The omega subunit of bacterial DNA-directed RNA polymerase presented a mixed chemical problem: a helical surface on which aromatic and aliphatic side chains lay among arginines and small hydroxyl-bearing residues. A binder had to bury the oily groups without denying the polar ones water or a partner. All structures and outcomes here came from computation, and no affinity was measured.

The target sequence was: MARVTVEDCLDNVDNRFQLVMVATQRSRQLARGSRDAQLPWENDKPTVMALREIAAGLVDRSILNEAVEPPAAKPRPEREFND

The starting design, a 94-residue minibinder, was: MEETDEDDIEDRLSRISSALKRLKPAMERVEKRYEEAKKRGDEKAMKRIARKMEKLQRLAYKFLEIFLSLDDDDDGSDDIEAELEEALALLLEF

Here is the predicted structure of the unmutated complex.
């Protein structure tokens, strides 16, 4: 299964509650495209990528401070994408 | 290919995110009340409040488990929605 565990992430967040807060916000950033992933995508879902980043020490609790107003950025780009 | 996969994940992440934004201040409020009870030596209130704190912690862990289930592509999808609705309903008690 996924190689990243909760234990791997707990090196970089204080507890499981903080983990779910950080991972959820990061997954949303990645899914919306408002922030670039810091690891190569390998068919990962945004949730898996977020956990990989946390476990690697690339993302931590500090992203919770990024939730200042701008994240209300439009969720619908008008550009066509390949489906 | 069906567009629902991305929409379902973002919808669930959004709901988890909103729930955590409500859960955090609820936990802080309960912690404050516990400290107030401790300061006045009200052991009965401390015990009651500690049980609320435990319920909030278990609810937070439930949201973590739901989040972890989002990256499982098998038949967990239907169970995930039910678990999420249950967790959201429990949150309303606080």
């Amino acid at each position: 299964m996924a190689r990243v565990t909760v234990e791997d992430c707990l090196d970089n967040v204080d507890n499981r509650f903080q983990l779910v807060m950080v991972a959820t916000q990061r997954s949303r950033q990645l899914a919306r495209g408002s922030r670039d992933a810091q690891l190569p995508w390998e068919n990962d879902k945004p949730t898996v990528m977020a956990l990989r980043e946390i476990a690697a020490g690339l993302v931590d609790r500090s992203i919770l401070n990024e939730a200042v107003e701008p994240p209300a950025a439009k969720p619908r780009p008008e550009r066509e994408f390949n489906d | 290919m069906e567009e629902t996969d991305e929409d379902d994940i973002e919808d669930r992440l959004s709901r988890i995110s909103s729930a955590l934004k409500r859960l955090k201040p609820a936990m802080e409020r309960v912690e404050k009340r516990y400290e107030e009870a401790k300061k006045r030596g009200d052991e009965k209130a401390m015990k009651r409040i500690a049980r609320k704190m435990e319920k909030l912690q278990r609810l937070a862990y439930k949201f973590l488990e739901i989040f972890l289930s989002l990256d499982d592509d098998d038949d967990g999808s239907d169970d995930i929605e039910a678990e999420l609705e249950e967790a959201l309903a429990l949150l309303l008690e606080f």

Two binder helices faced the target. Each round applied swaps to the binder's parent sequence, meaning the best design so far, and was judged against it.

Round 1 changed glutamate 10 to threonine and serine 14 to tyrosine in the first helix, and aspartate 71 to glycine in the second. The variant outperformed the starting design in silico. Position 10 gave up a salt bridge to the target's Arg28, but Tyr14 packed against that arginine, which serine had only grazed. Gly71 retained little of the aspartate's contact with target Val48. An aromatic ring suits arginine's flat guanidinium group, although no swap could be credited alone. All three entered the parent sequence.

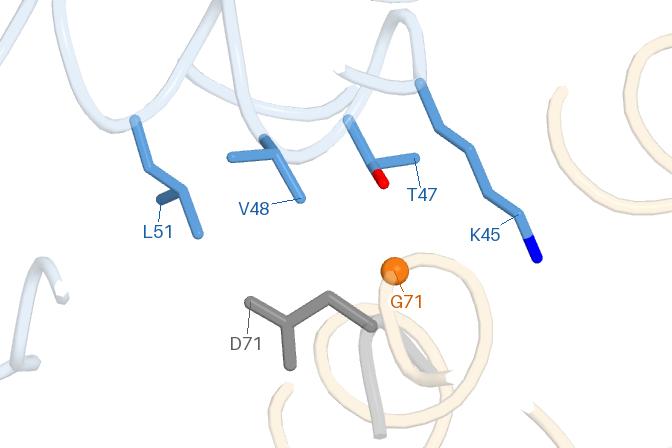
Aspartate 71 to glycine beside target Lys45, Thr47, Val48 and Leu51, with the old side chain gray, the new orange and target residues blue. Only one of the repeated predictions is pictured each time, with dashes for its possible hydrogen bonds; the text follows the consensus of the predictions, so the two can differ.

Round 2 combined threonine 10 to leucine, phenylalanine 67 to leucine and leucine 68 to isoleucine, and was far inferior by the score. In the second helix, Phe67 had spanned the target's Ala23, Thr24, Ser27, Thr47 and Leu51. Leucine lost Ser27 and Leu51, although it made a backbone hydrogen bond to Thr47. Leu10 settled against target Ala31, and position 68 remained peripheral. The smaller side chain at 67 probably underfilled its pocket.

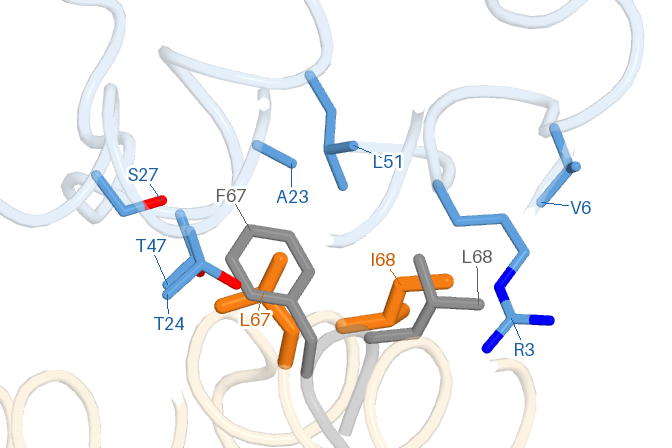
Phenylalanine 67 to leucine and leucine 68 to isoleucine, with target Val6, Ala23, Thr24, Ser27, Thr47 and Leu51.

With tyrosine 14 to alanine, phenylalanine 67 to leucine and serine 69 to alanine, round 3 underperformed in silico. Ala14 scarcely reached the target's Arg28, and Leu67 again missed Ser27 and Leu51. Position 69 had no lasting contact in either form. Removing either aromatic ring could have caused the decline.

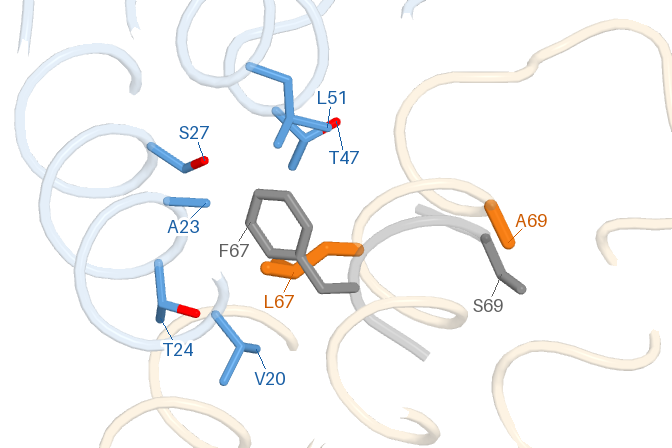
Phenylalanine 67 to leucine and serine 69 to alanine, with target Val20, Ala23, Thr24, Ser27, Thr47 and Leu51.

Round 4 altered the first helix with leucine 13 to glutamine, leucine 20 to aspartate and methionine 27 to tryptophan. It underperformed severely, yielding no reliable model of the complex. Leu13 had rested on the target's Ser27, Arg28 and Thr47, Leu20 on Val20 and Met21, and Met27 on Phe17. Burying polar groups in place of the leucines would be expected to cost affinity.

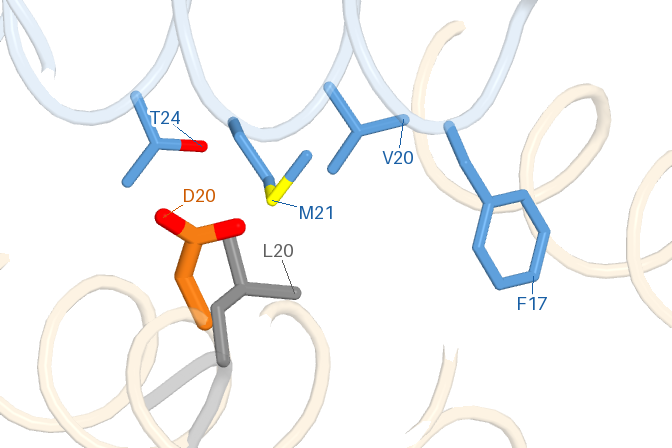
Leucine 20 to aspartate, with target Phe17, Val20, Met21 and Thr24.

Leucine 20 to methionine, methionine 27 to glutamate and leucine 70 to methionine left round 5 far inferior by the score. Met20 kept leucine's partners and added the target's Phe17, which Glu27 also touched. Met70, in the second helix, held target Thr47 but lost a backbone hydrogen bond to Lys45. The binder's Ser17 also lost its hydrogen bond to target Arg28. These losses, or a carboxylate beside an aromatic face, may have been responsible.

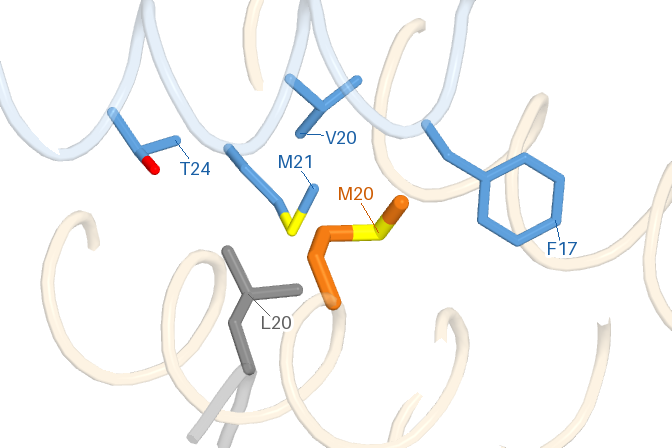
Leucine 20 to methionine, with target Phe17, Val20, Met21 and Thr24.

In round 6, leucine 13 to phenylalanine, tyrosine 14 to isoleucine and phenylalanine 67 to methionine underperformed heavily. No dependable placement emerged. Leu13 and Phe67 had both touched the target's Ser27 and Thr47, and since their replacements were also hydrophobic, shape may have mattered as well as oiliness.

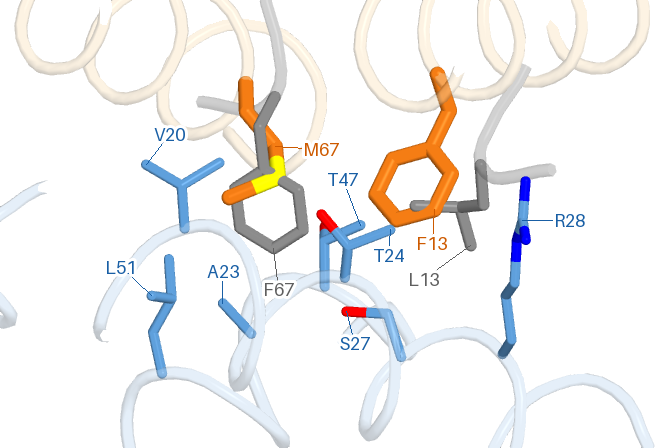
Phenylalanine 67 to methionine and leucine 13 to phenylalanine, with target Ala23, Thr24, Ser27, Arg28, Thr47 and Leu51.

Round 7 introduced leucine 13 to tyrosine, tyrosine 14 to alanine and lysine 47 to arginine, and proved far inferior by the score. The binder's position was again uncertain. Its Lys47, in the second helix, had made no stable contact, so suspicion fell on the two residues that had flanked the target's Arg28.

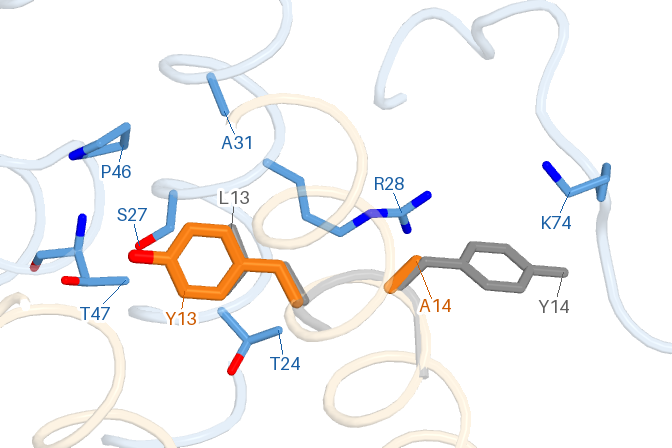
Leucine 13 to tyrosine and tyrosine 14 to alanine, laid onto the parent's pose near target Ser27, Arg28 and Thr47.

Round 8, comprising leucine 13 to aspartate, tyrosine 14 to tryptophan and leucine 70 to glutamine, underperformed by a wide margin. The complex could not be modelled with confidence. Aspartate might seem a natural partner for the target's Arg28, but it could hardly reproduce leucine's nonpolar packing there and on Thr47, which Leu70 had also covered.

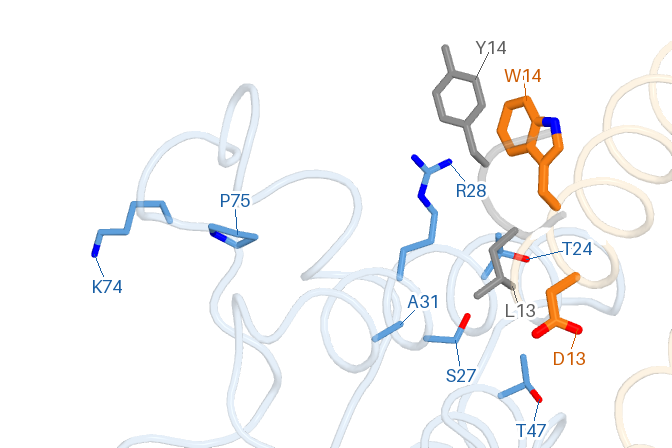
Leucine 13 to aspartate and tyrosine 14 to tryptophan, with target Thr24, Ser27, Arg28 and Thr47.

Leucine 13 to tryptophan, tyrosine 14 to isoleucine and phenylalanine 63 to tryptophan made round 9 greatly inferior by the score. No credible arrangement resulted. Phe63, in the second helix, had only brushed the target's Val20, so a poor fit of the bulky indole at 13, with the ring at 14 gone, seemed the likelier cause.

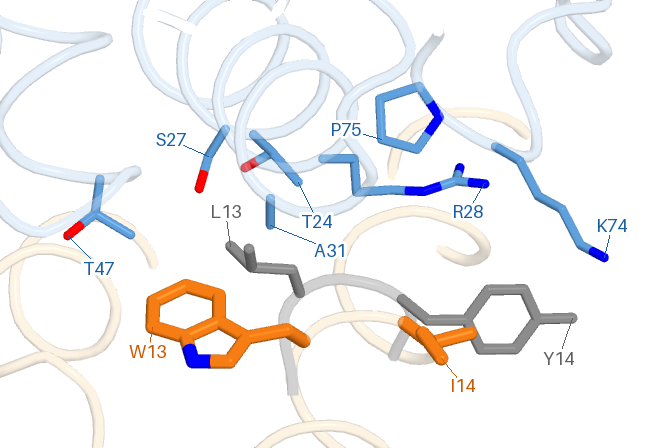
Leucine 13 to tryptophan and tyrosine 14 to isoleucine, with target Thr24, Ser27, Arg28 and Thr47.

Round 10 changed lysine 24 to glutamine, alanine 60 to methionine and phenylalanine 94 to isoleucine, and roughly matched the parent sequence in silico. Gln24, in the first helix, preserved contact with the target's Phe17 and Met21. Met60, in the second, extended alanine's reach from Phe17 to Arg16 and Val20, while the terminal residue 94 stayed uninvolved. The added contacts brought no net benefit, and the swaps were not kept.

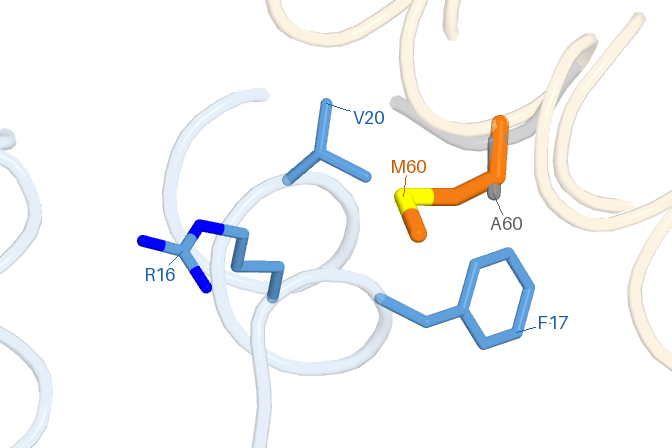
Alanine 60 to methionine, with target Arg16, Phe17 and Val20.

In round 11, leucine 13 to glutamate, tyrosine 61 to leucine and phenylalanine 67 to valine underperformed drastically. The binder found no convincing position. Tyr61, in the second helix, had lain against the target's Arg16, but a charge at 13 and a much shorter side chain at 67 plausibly disturbed more of the packing.

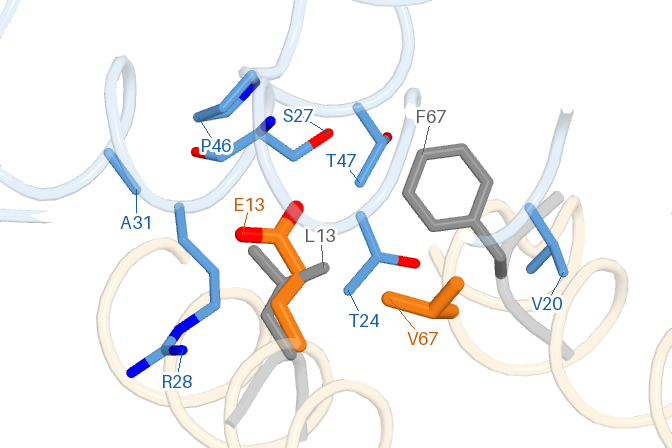
Phenylalanine 67 to valine and leucine 13 to glutamate, laid onto the parent's pose near target Thr24, Ser27, Arg28 and Thr47.

Isoleucine 9 to leucine, alanine 60 to threonine and tyrosine 61 to leucine left round 12 about level by the score. In the first helix, Leu9 exchanged a faint contact with the target's Thr47 for packing on Pro46. Thr60 still met Phe17 and Leu61 still met Arg16, suggesting that the ring at 61 was dispensable. The parent sequence was retained.

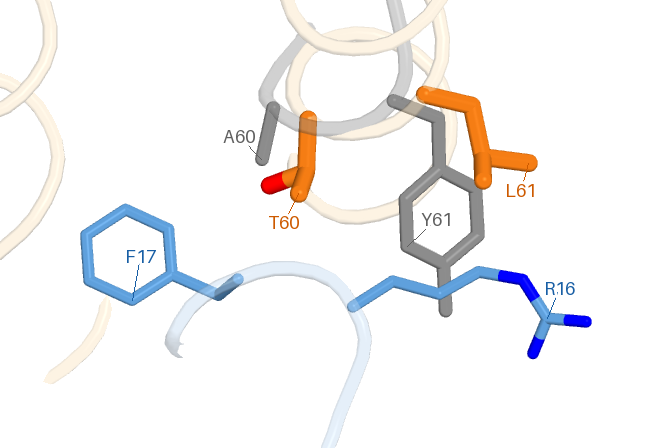
Alanine 60 to threonine and tyrosine 61 to leucine, with target Arg16 and Phe17.

Round 13 brought together leucine 13 to alanine, lysine 24 to histidine and leucine 92 to asparagine, and was far inferior by the score. Its placement was unresolved. Leu92, in the third helix, had lacked lasting target contacts, and position 24 had tolerated glutamine. Alanine probably left too little at 13 to cover the target's Ser27, Arg28 and Thr47.

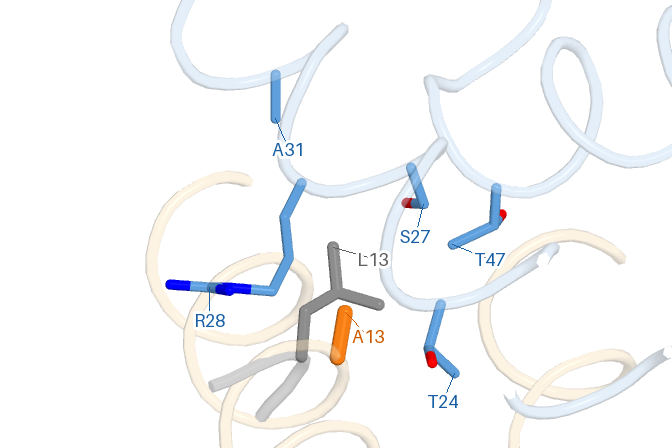
Leucine 13 to alanine, with target Thr24, Ser27, Arg28, Ala31 and Thr47.

For round 14, isoleucine 9 to serine, leucine 23 to methionine and leucine 70 to tyrosine produced steep underperformance in silico. No trustworthy complex was obtained. Ile9 and Leu70 had both bordered the target's Thr47, and Leu23, in the first helix, had touched Phe17. These contacts did not single out a cause.

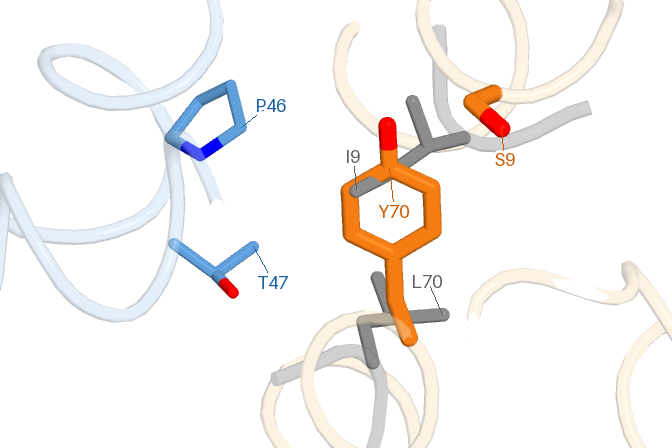
Leucine 70 to tyrosine and isoleucine 9 to serine, with target Pro46 and Thr47.

Round 15 tested leucine 23 to aspartate, tyrosine 61 to phenylalanine and leucine 64 to glutamine. It was vastly inferior by the score, with no reliable binding geometry. Leu64, in the second helix, had covered the target's Arg16, Leu19 and Val20. Polar groups there and beside Phe17 were likelier culprits than the loss of a hydroxyl at 61.

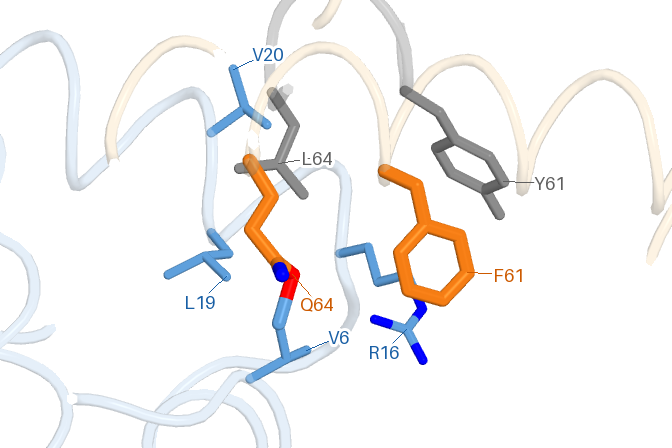
Leucine 64 to glutamine and tyrosine 61 to phenylalanine, with target Val6, Arg16, Leu19 and Val20.

With leucine 23 to phenylalanine, lysine 24 to methionine and methionine 27 to tyrosine, round 16 underperformed badly. All three positions still touched the target's Phe17, Met24 kept Met21, and the binder's Tyr61 even gained a hydrogen bond to target Arg16. The contacts did not explain this decline.

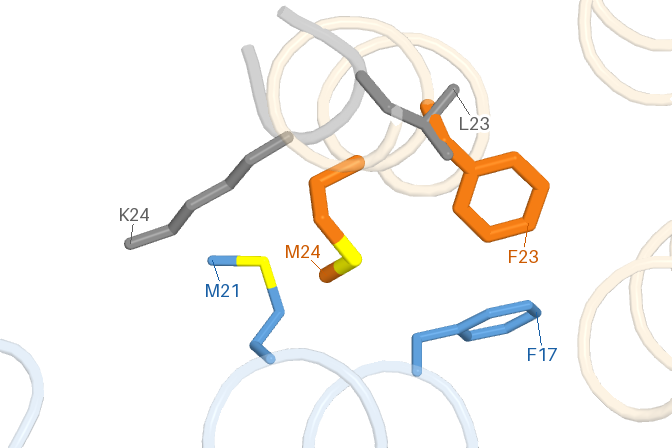
Lysine 24 to methionine and leucine 23 to phenylalanine, with target Phe17 and Met21.

Round 17 joined isoleucine 9 to serine, leucine 20 to asparagine and phenylalanine 94 to lysine, and came out far inferior by the score. The prediction gave no settled complex. An amide would poorly replace leucine against the target's Val20 and Met21, although Ser9 had also appeared in an earlier poor variant.

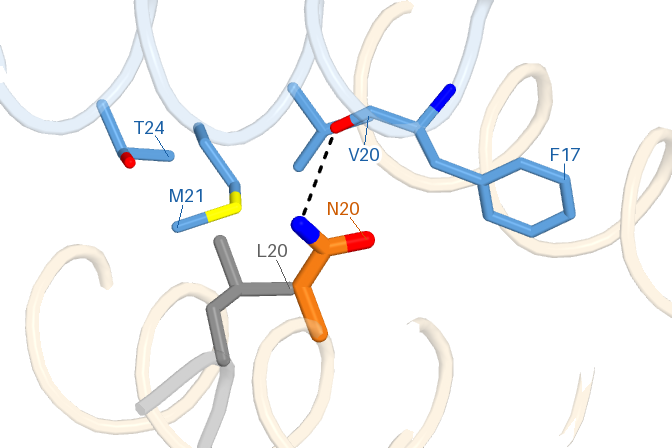
Leucine 20 to asparagine, with target Phe17, Val20, Met21 and Thr24.

Isoleucine 16 to phenylalanine, lysine 24 to leucine and leucine 64 to histidine led round 18 to underperform sharply. In the first helix, Phe16 added the target's Val20 to its contact with Thr24, while Leu24 lost Phe17. His64 traded target Arg16 for Val6 but remained against Leu19 and Val20, an unfavorable setting, presumably, for a polar ring. The binder's Leu70 also lost its packing on target Thr47.

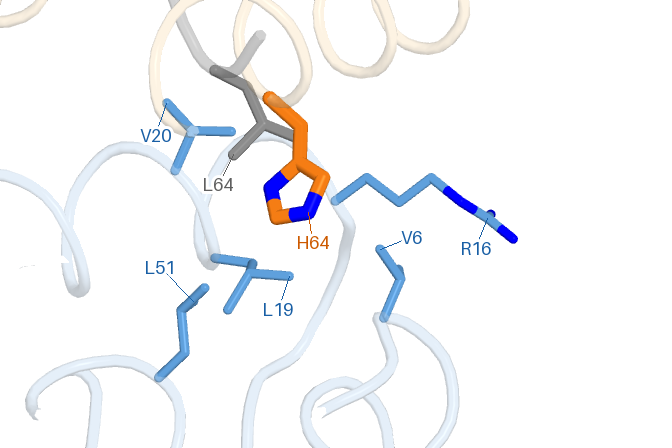
Leucine 64 to histidine, with target Val6, Arg16, Leu19, Val20 and Leu51.

Round 19 changed glutamate 6 to leucine, proline 25 to arginine and serine 69 to alanine. The variant was superior by the score, and all three swaps were kept. Leu6, in the first helix, lightly touched the target's Ala31 and Pro46, where glutamate had made no steady contact. Positions 25 and 69 remained without stable partners, and the binder's Lys24 lost target Met21. The contacts explained little, but arginine and alanine favor helices more than proline and serine do, so the gain may have come from the binder's fold.

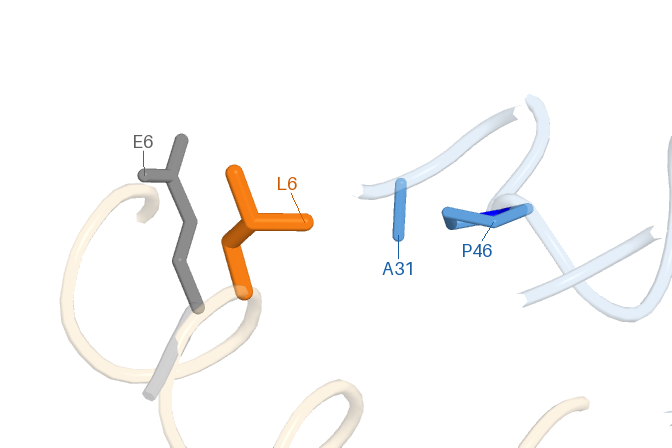
Glutamate 6 to leucine, with target Ala31 and Pro46.

This was the best design overall, carrying the swaps of rounds 1 and 19. It far outperformed the starting design in silico and had a confidently predicted interface.

Its sequence was: MEETDLDDITDRLYRISSALKRLKRAMERVEKRYEEAKKRGDEKAMKRIARKMEKLQRLAYKFLEIFLALGDDDDGSDDIEAELEEALALLLEF

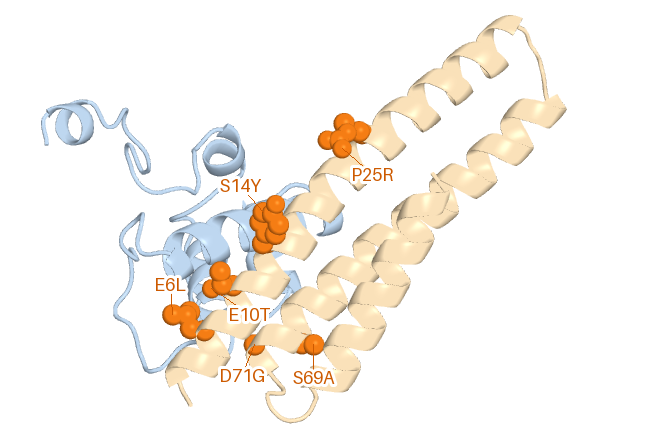
The final complex, with the target pale blue, the binder pale orange and side chains differing from the start as orange spheres.

Because swaps came in groups, preferences at single positions remained inferences. The predictions favored a hydrophobic core of binder Leu13 against target Ser27, Arg28 and Thr47, Leu20 against target Val20 and Met21, and Leu64 against target Arg16, Leu19 and Val20. Phe67 supplied a ring broad enough to reach from the target's Ala23 to its Leu51. They also favored binder Tyr14 and Ser17 beside target Arg28, Leu70 beside target Lys45 and Thr47, and Leu23 and Met27 around target Phe17. Binder positions 60 and 61 accepted some variation, and helix-forming residues away from the contacts may have helped. The changes to avoid, by these predictions, were polar or charged groups in the core, a smaller side chain at 67, and any departure from leucine at 13, where every replacement tried, whether larger, smaller or more polar, accompanied the loss of a well-defined complex.